Student: The target is a serine hydrolase family protein from Hyphomicrobiales, possibly a single domain of it: MAISDIDVLVAPGWKGGDKDTWHAGWIEKLPHARRVEQRDFETPTLSDWTDEIEKQILLSERPVALVGHSLGALTIAHMADALAKLPVIAAFLVTPPELDGPSTIGPMLTGFQSMPTDPLPVPSFLVASRTDPFASYEFAEACANAWGSELIDAGDAGHINSDSGHGPWPEGLLRFGVLLKRARANI

The starting binder is a nanobody, numbered sequentially rather than by an antibody scheme: QVQLVESGGGLVQPGGSLRLSCAASGSTFDILLMGWYRQAPGKQRELVAHIFFFGYTDYADSVKGRFTISRDNAKNTVYLQMNSLKPEDTAVYYCNEESLSSSSTSSFGDGLYYSWGQGTQVTVSS

Predicted structure:
């Protein structure tokens, strides 16, 4: 399975990410990669965000690999039941946030307050950072265990965005490639 | 152990072309990433181009538009087509491969395994 045989759907986080973040670069360089365009990146709701991801999967002409960053990764994780019925082959989940603690932003993130606990029906990687300001590493471990994801320790990598130096992200791309190879082996 | 065998280097005039080849053999079934680096005398080894097994490529700015990396998965071989060669392209060109160890930890940086070829000389002179 070559990268040209799949669609890559990128689900960015709250406020949509920035043009210098690694996933913007993947959209530019990968042959069939696009960003999931949410109606409102500033005041997300779980139902809006999962609905749009599902819609984009259904519009895809090829098997889909999902790439989620931050709130986008958490959104994908809420979709375990839906993904079992959709042409998705893999999920690459980067730095999902921990939203069930004390937070001044909880009311603005309608539906996101509960961690999803269902196993994902596809091969998945969860890439976590020891210095993520939005999640403890223990939260990432719990997510990986619940979702059946392979947990990958990115070290002291902040939130894995442009502010943490992750414009170009060569090892992230290597790990995405390994995930795709495992998805191919399961076909 | 992966063994890398390079070929295709030589002497060429400015504006000329060369095609480097690197064949991988050994116990590694699928090579995840292959690439070309170069080292001119007195300089550090620098990335020229690399290609992932799924076809994603990346190039140094100094070679974009002139060099093309490609891969033949059936032969487990990577190629570097070098066009419009300049004297500043003169260097020893090294093939490498990168893989993750099957016994590695699930940590970035850990378990990366590198193999290097012995290098092939490219000389661009009038």
């Amino acid at each position: 399975m070559a990268i040209s045989d799949i669609d890559v759907l990128v689900a960015p986080g709250w406020k949509g990410g920035d043009k210098d973040t690694w996933h913007a670069g993947w959209i530019e360089k990968l042959p069939h990669a696009r960003r999931v365009e949410q109606r409102d990146f500033e005041t997300p709701t779980l139902s809006d965000w999962t609905d749009e991801i599902e819609k984009q999967i259904l519009l895809s002409e090829r098997p889909v690999a999902l790439v989620g960053h931050s709130l986008g990764a958490l959104t994908i994780a809420h979709m375990a039941d839906a993904l079992a019925k959709l042409p998705v082959i893999a999920a690459f989940l980067v730095t999902p946030p921990e939203l069930d603690g004390p937070s001044t932003i909880g009311p603005m993130l309608t539906g996101f307050q509960s961690m999803p606990t269902d196993p994902l029906p596809v091969p998945s990687f969860l890439v976590a950072s020891r210095t993520d300001p939005f999640a403890s590493y223990e939260f990432a471990e719990a997510c990986a265990n619940a979702w059946g994801s392979e947990l990958i320790d990115a070290g002291d990598a902040g939130h894995i965005n442009s502010d943490s130096g992750h414009g170009p992200w060569p090892e992230g791309l290597l790990r995405f490639g390994v995930l795709l190879k495992r998805a191919r082996a399961n076909i | 152990q992966v063994q890398l065998v390079e070929s295709g280097g030589g002497l060429v005039q400015p504006g000329g072309s060369l095609r480097l080849s690197c064949a991988a053999s050994g116990s590694t079934f699928d090579i995840l990433l292959m690439g070309w680096y170069r080292q001119a005398p007195g300089k550090q080894r620098e990335l020229v181009a690399h290609i992932f097994f799924f076809g994603y490529t990346d190039y140094a700015d100094s070679v974009k538009g002139r060099f093309t990396i490609s891969r033949d998965n059936a032969k487990n071989t990577v190629y570097l087509q070098m066009n419009s060669l300049k004297p500043e392209d003169t260097a020893v060109y090294y093939c490498n491969e990168e893989s993750l160890s099957s016994s590695s930890t699930s940590s970035f940086g850990d378990g990366l395994y590198y193999s290097w070829g012995q290098g092939t000389q490219v000389t661009v002179s009038s």

Where does it sit?

Tutor: On a target helix running from Pro170 to Arg182, flanked by Ile3, Lys29 and Leu30 on one side and a strand ending at Asp153 on the other. The binder's CDR2 loop covers the first side and CDR3 the second. All structures and binding outcomes here are predictions, with no measured affinities behind them.

Student: Each candidate carries replacements in the incumbent, the best binder so far. Does p.Tyr56Glu + p.Leu100Ser + p.Asp110Asn make a better binder?

Tutor: No, it is predicted to be far worse, with no reliable pose. Tyr56 lies against the target's Lys29, Leu30 and Leu173, and Leu100 against its Arg175, while Asp110 only grazes that arginine. Trading two large, greasy side chains for polar ones probably costs packing, though the three effects can't be separated.

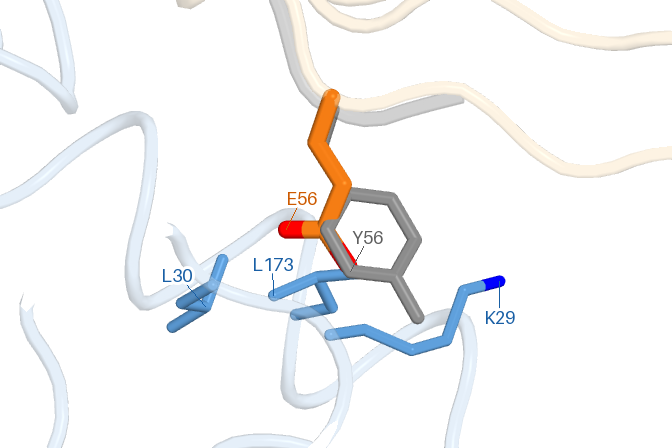
Close-up of p.Tyr56Glu laid onto the earlier pose, with the old side chain gray, the new one orange, and target Lys29, Leu30 and Leu173 blue. The close-ups each come from a single predicted structure, whose polar contacts are dashed; the discussion ignores those that don't recur across predictions.

Student: Will the target be bound less tightly after p.Phe52Tyr + p.Ser102Asp?

Tutor: No, more tightly by the prediction, and this becomes the incumbent. Tyr52 keeps the ring against the target's Leu173 and Leu174 and adds a hydrogen bond to the backbone of its Pro170. Position 102 has no stable contact either way, so the new hydroxyl is the likelier cause.

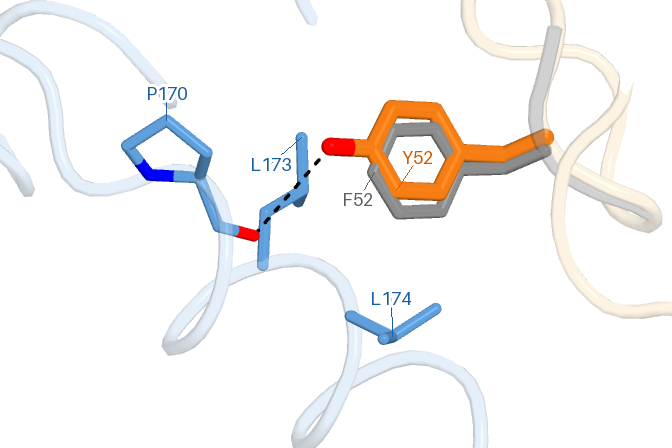
Close-up of p.Phe52Tyr with target Pro170, Leu173 and Leu174.

Student: If we make p.Tyr52Ser + p.Leu112Phe, do we lose affinity?

Tutor: Yes, predicted affinity falls sharply, and the model can't place the binder with confidence. Serine keeps a hydroxyl but lacks the ring that covers the two target leucines. Leu112 also rests on the target's Leu174, where phenylalanine may be too bulky.

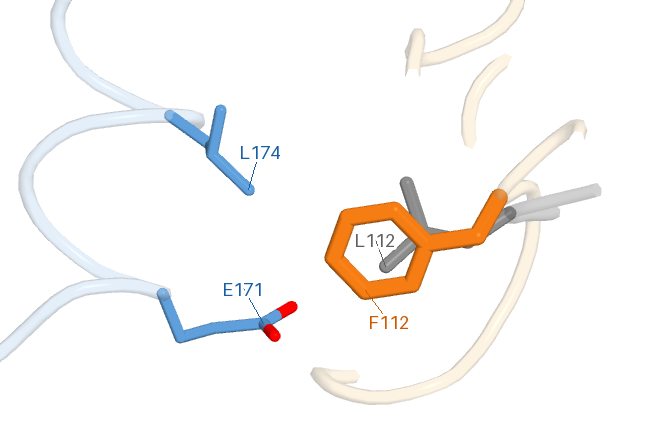
Close-up of p.Leu112Phe with target Glu171 and Leu174.

Student: Does p.Tyr56Met + p.Phe108Leu improve the binder?

Tutor: No, the model makes it worse. Met56 keeps the tyrosine's partners. Leu108 retains the backbone hydrogen bond to the target's Asp153 and adds one to its Arg175, but no longer reaches its Val127 or Gly172. The binder's Gly109 also loses a hydrogen bond to target Glu171. Leucine seems to underfill the pocket that holds Phe108.

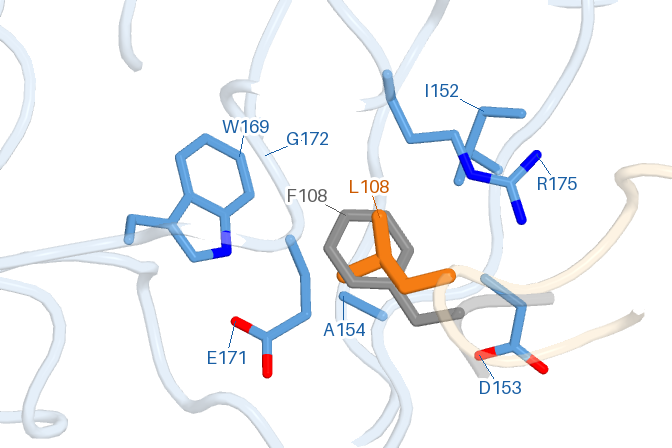
Close-up of p.Phe108Leu with target residues including Ile152, Trp169, Gly172 and Arg175.

Student: Is the grip looser after p.Phe54Tyr + p.Tyr56Phe?

Tutor: No, it is expected to be about equally tight, so the incumbent stays. Tyr54 still touches the target's Ile3 and Gly177, and trades packing on its Leu173 for a hydrogen bond to that residue's backbone. Phe56 keeps the same neighbours. The rings appear to matter more than the hydroxyls.

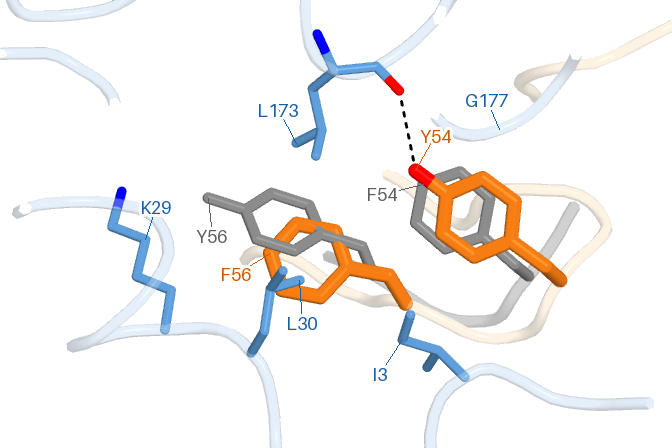
Close-up of p.Phe54Tyr + p.Tyr56Phe with target Ile3, Lys29, Leu30, Leu173 and Gly177.

Student: Does p.Glu98Leu + p.Ser106Gly + p.Tyr114Trp cost us affinity?

Tutor: Yes, a great deal in the prediction, and no dependable pose emerges. In the incumbent, Glu98 only brushes the target's Leu174, Tyr114 has no lasting contact, and Ser106 bonds to the target's Asp153 through backbone atoms that glycine also has. These contacts don't explain the loss.

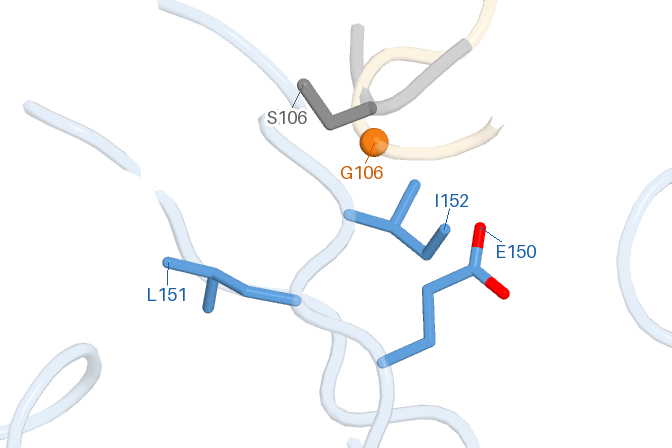
Close-up of p.Ser106Gly with target Glu150, Leu151 and Ile152.

Student: Does p.Leu32Thr + p.Gly111Asp make this a better binder?

Tutor: Yes, far better as modelled, and it is the new incumbent. Asp111 forms a salt bridge with the target's Arg175, despite the like charge of its Glu171 nearby. Thr32 largely gives up leucine's packing on target Leu174 and Val178, but the binder's Ile31 now touches both, and its Leu33 reaches Leu174. The binder's Asp30 loses its salt bridge to target Lys181. Either the new charge pair or the repacked CDR1 could account for the gain.

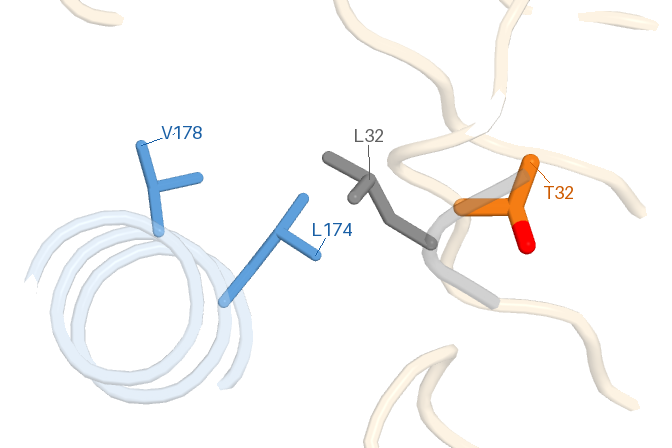
Close-up of p.Leu32Thr with target Leu174 and Val178.

Student: Will the target be held less tightly after p.Ile31Leu + p.Phe53Leu + p.Asp102Thr?

Tutor: Yes, much less tightly by the prediction, with no trustworthy pose. Ile31 and Phe53 share the target's Leu174 and Val178, and Phe53 extends over its Gly177 and Lys181, whereas Asp102 hardly meets the target. Leucine is still greasy, so shape may be what matters at 31 or 53.

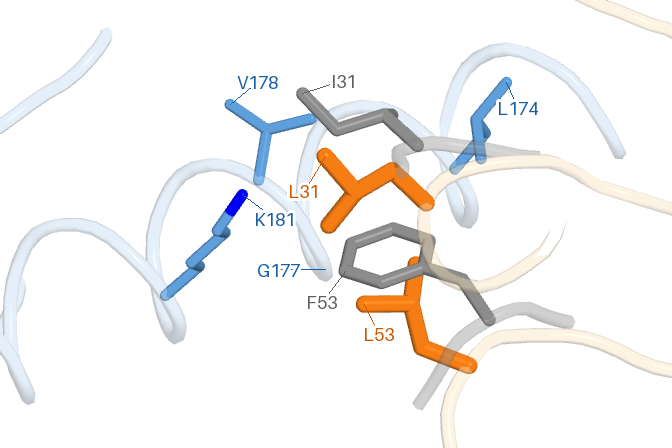
Close-up of p.Phe53Leu and p.Ile31Leu laid onto the earlier pose, with target Leu174, Gly177, Val178 and Lys181.

Student: If we make p.Phe53Leu + p.Gly109Arg, do we lose affinity?

Tutor: Yes, computed affinity drops steeply, again without a settled pose. Gly109 bonds through its backbone to the target's Glu171, and arginine may crowd that spot. Leu53 is also a suspect: the target's Gly177 has no side chain, leaving a flat patch that should suit a ring.

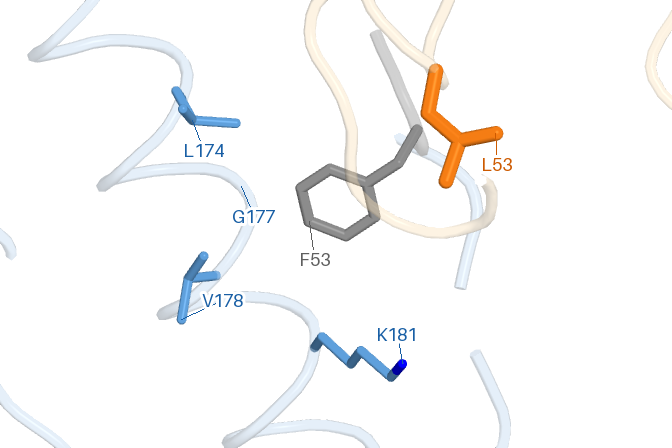
Close-up of p.Phe53Leu with target Leu174, Gly177, Val178 and Lys181.

Student: Does p.Tyr52Val + p.Phe53Thr give a better binder?

Tutor: No, a far worse one in the model. Val52 keeps the target's Pro170 and Leu173 but loses its Leu174, and Thr53 makes no steady contact. The binder's Ile31 also leaves the helix. New contacts from its Phe29 and Asp30 apparently can't make up for the missing rings.

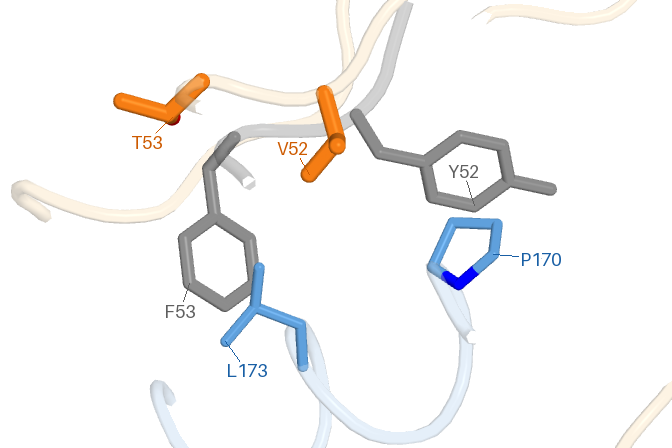
Close-up of p.Tyr52Val + p.Phe53Thr, the old binder laid onto the new pose, with target Pro170 and Leu173.

Student: Will binding be weaker after p.Phe53Leu + p.Tyr56Met?

Tutor: Yes, it is predicted to be much weaker, and the pose is uncertain. This removes the rings over the target's Gly177 and beside its Leu30. Met56 keeps its contacts in an earlier candidate, whereas Leu53 fares badly in varied company. That points to position 53, although it is never changed alone.

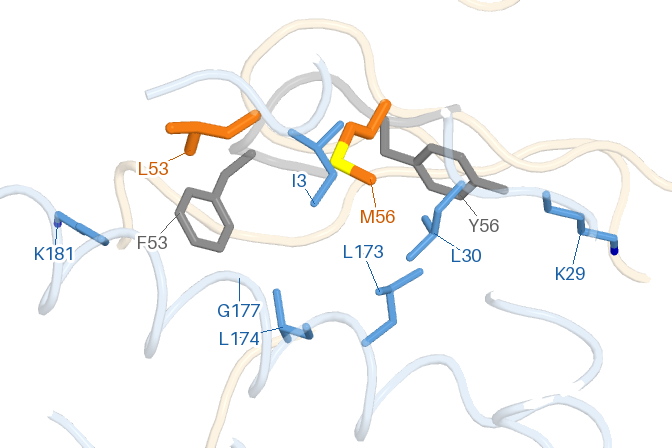
Close-up of p.Tyr56Met + p.Phe53Leu laid onto the earlier pose, with target residues including Lys29, Leu30, Leu174 and Gly177.

Student: If we make p.Glu98Leu + p.Thr105Val + p.Ser106Gly, does affinity fall?

Tutor: No, we gain predicted affinity, and this takes over as incumbent. Leu98 now rests on the target's Leu174. Where Thr105 only skims target Arg175, Val105 hydrogen-bonds to it through the backbone and packs against target Phe125 and Val178. Gly106 gives up serine's contacts with target Glu150 and Ile152 but keeps the backbone bond to Asp153. The binder's Tyr114 gains a hydrogen bond to target Glu171 as its Gly109 loses one.

The added greasy surface plausibly drives the gain. Leu98 and Gly106 also appear in a much poorer candidate, so the trouble there may lie with Trp114 or the different background.

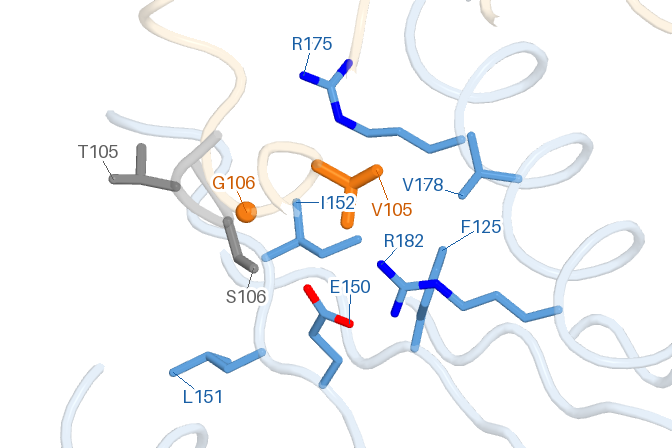
Close-up of p.Thr105Val + p.Ser106Gly, the old binder laid onto the new pose, with target residues including Phe125, Glu150, Arg175 and Val178.

Student: Does p.Tyr52His + p.Ser103Thr + p.Gly109Ala make the binder better?

Tutor: No, far worse by the prediction. His52 hydrogen-bonds to the backbone of the target's Leu173 but loses its Pro170 and Leu174, so a smaller, more polar ring seems a poor cover. Neither Thr103 nor Ala109 holds a contact, and the binder's Val105 loses its hold on target Arg175 and Val178.

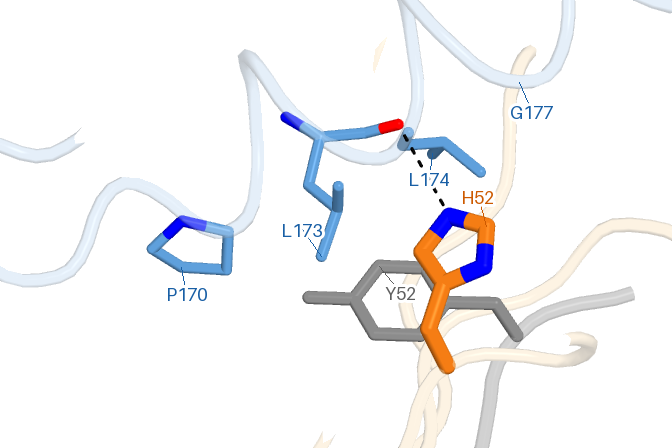
Close-up of p.Tyr52His with target Pro170, Leu173, Leu174 and Gly177.

Student: Will the target be bound less tightly after p.Phe53Trp + p.Asp111Thr?

Tutor: Yes, less tightly as computed. The pose shifts, with Trp53 touching the target's Leu173 instead of its Val178, and the binder's Leu33 and Tyr52 coming off target Leu174. Thr111 loses the salt bridge to target Arg175. The larger ring may push its neighbours out of place, though the lost charge could contribute.

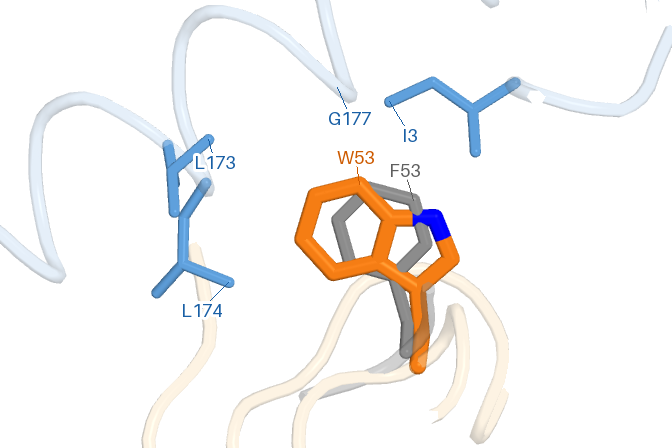
Close-up of p.Phe53Trp, the old binder laid onto the new pose, with target Ile3, Leu173, Leu174 and Gly177.

Student: Do we lose affinity with p.Leu98Tyr + p.Val105Ile + p.Asp111Gln?

Tutor: No, predicted affinity is about the same, and the incumbent stays. Tyr98 keeps the target's Leu174 and adds its Glu171, while Ile105 matches valine's contacts. Gln111 loses the salt bridge but also the repulsion from Glu171. So the bridge looks dispensable, at least alongside these replacements.

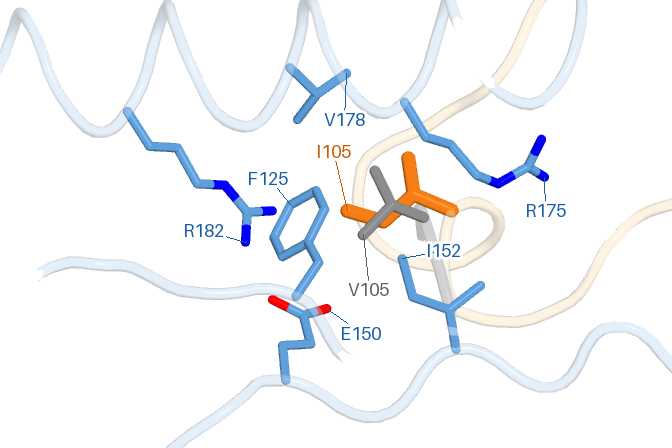
Close-up of p.Val105Ile with target residues including Phe125, Arg175 and Val178.

Student: Is the binder better with p.Leu33Tyr + p.Phe54Asp + p.Asp111Asn?

Tutor: No, it is modelled as far worse, in a shifted pose. Asp54 abandons the target's Ile3, Leu173 and Gly177 and only grazes its Leu30. Tyr33 keeps target Pro170 but loses Leu174, and Asn111 forms no salt bridge. A charge on that greasy patch is probably costly, since tyrosine at 54 is tolerated.

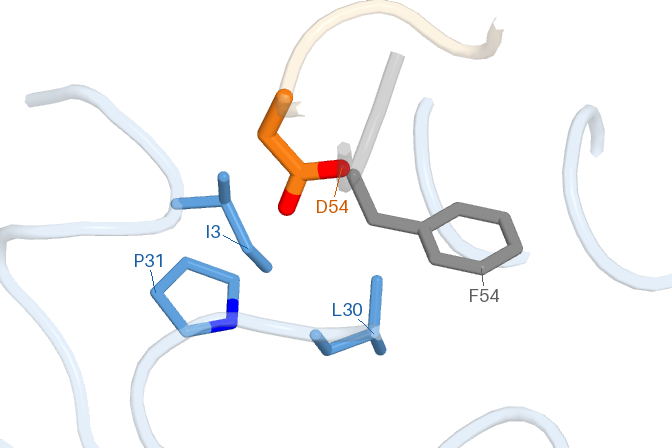
Close-up of p.Phe54Asp, the old binder laid onto the new pose, with target Ile3, Leu30 and Pro31.

Student: Is the target held less tightly after p.Ile31Phe + p.Tyr56Trp?

Tutor: Yes, far less tightly in the prediction. Yet both keep their partners, Phe31 adds the target's Lys181, and Trp56 adds a hydrogen bond to the backbone of its Lys29. The binder's Leu33 does lose target Pro170, and its Tyr114 loses Glu171. The extra bulk may strain the fit, but the contacts don't explain so large a drop.

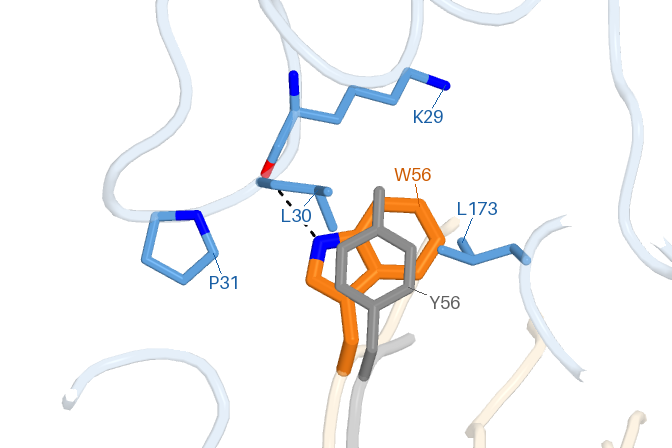
Close-up of p.Tyr56Trp with target Lys29, Leu30, Pro31 and Leu173.

Student: If we make p.Phe53Met + p.Asp58Ser + p.Ser103Glu, do we lose affinity?

Tutor: Yes, expected affinity falls a long way, and the pose moves. Met53 holds none of the phenylalanine's contacts, Ser58 loses the salt bridge to the target's Lys29, and Glu103 only brushes its Lys181 and Arg182. Losing the ring and the charge pair together probably unseats CDR2.

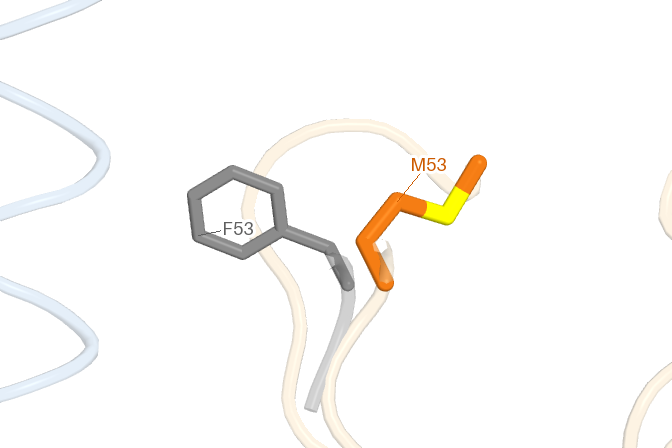
Close-up of p.Phe53Met, the old binder laid onto the new pose, with no target residue near enough to draw.

Student: Which design comes out best overall?

Tutor: The incumbent carrying p.Leu32Thr + p.Phe52Tyr + p.Glu98Leu + p.Ser102Asp + p.Thr105Val + p.Ser106Gly + p.Gly111Asp. It is predicted to bind far better than the start, with a confidently modelled interface: QVQLVESGGGLVQPGGSLRLSCAASGSTFDITLMGWYRQAPGKQRELVAHIYFFGYTDYADSVKGRFTISRDNAKNTVYLQMNSLKPEDTAVYYCNELSLSDSSVGSFGDDLYYSWGQGTQVTVSS

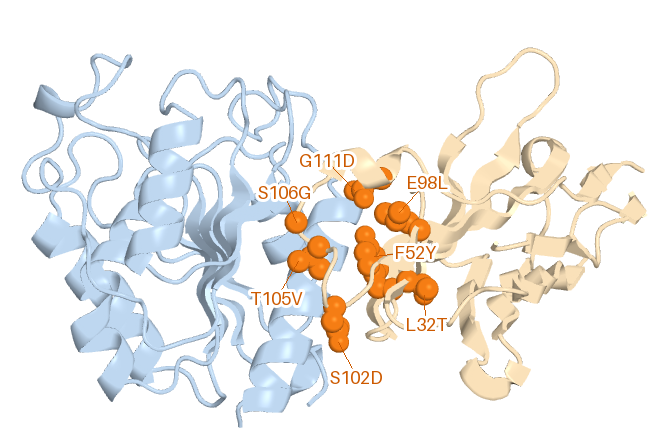
The whole final complex, with the target pale blue, the binder pale orange, and side chains that differ from the start as orange spheres.

Student: So what does this target want from a binder?

Tutor: The predictions favor greasy cover for the target's helix, especially Leu173, Leu174, Gly177 and Val178. The binder's CDR2 supplies rings: tyrosine at 52, phenylalanine at 53, and either at 54 and 56. Binder Ile31, Leu33, Leu100 and leucine or tyrosine at 98 extend that cover.

In CDR3, they favor valine or isoleucine at 105 against target Phe125 and Val178, and Phe108 in the pocket by target Val127 and Trp169, with backbone bonds to target Asp153 and Arg175. Binder Asp58 pairs with target Lys29 and Asp111 with Arg175, though that second bridge seems optional.

They disfavor small or charged side chains in place of the CDR2 rings, and every alternative tried at 53. Tryptophan at 56 and side chains at 109 also appear only in poorer candidates. Since replacements always come in groups, each preference remains an inference.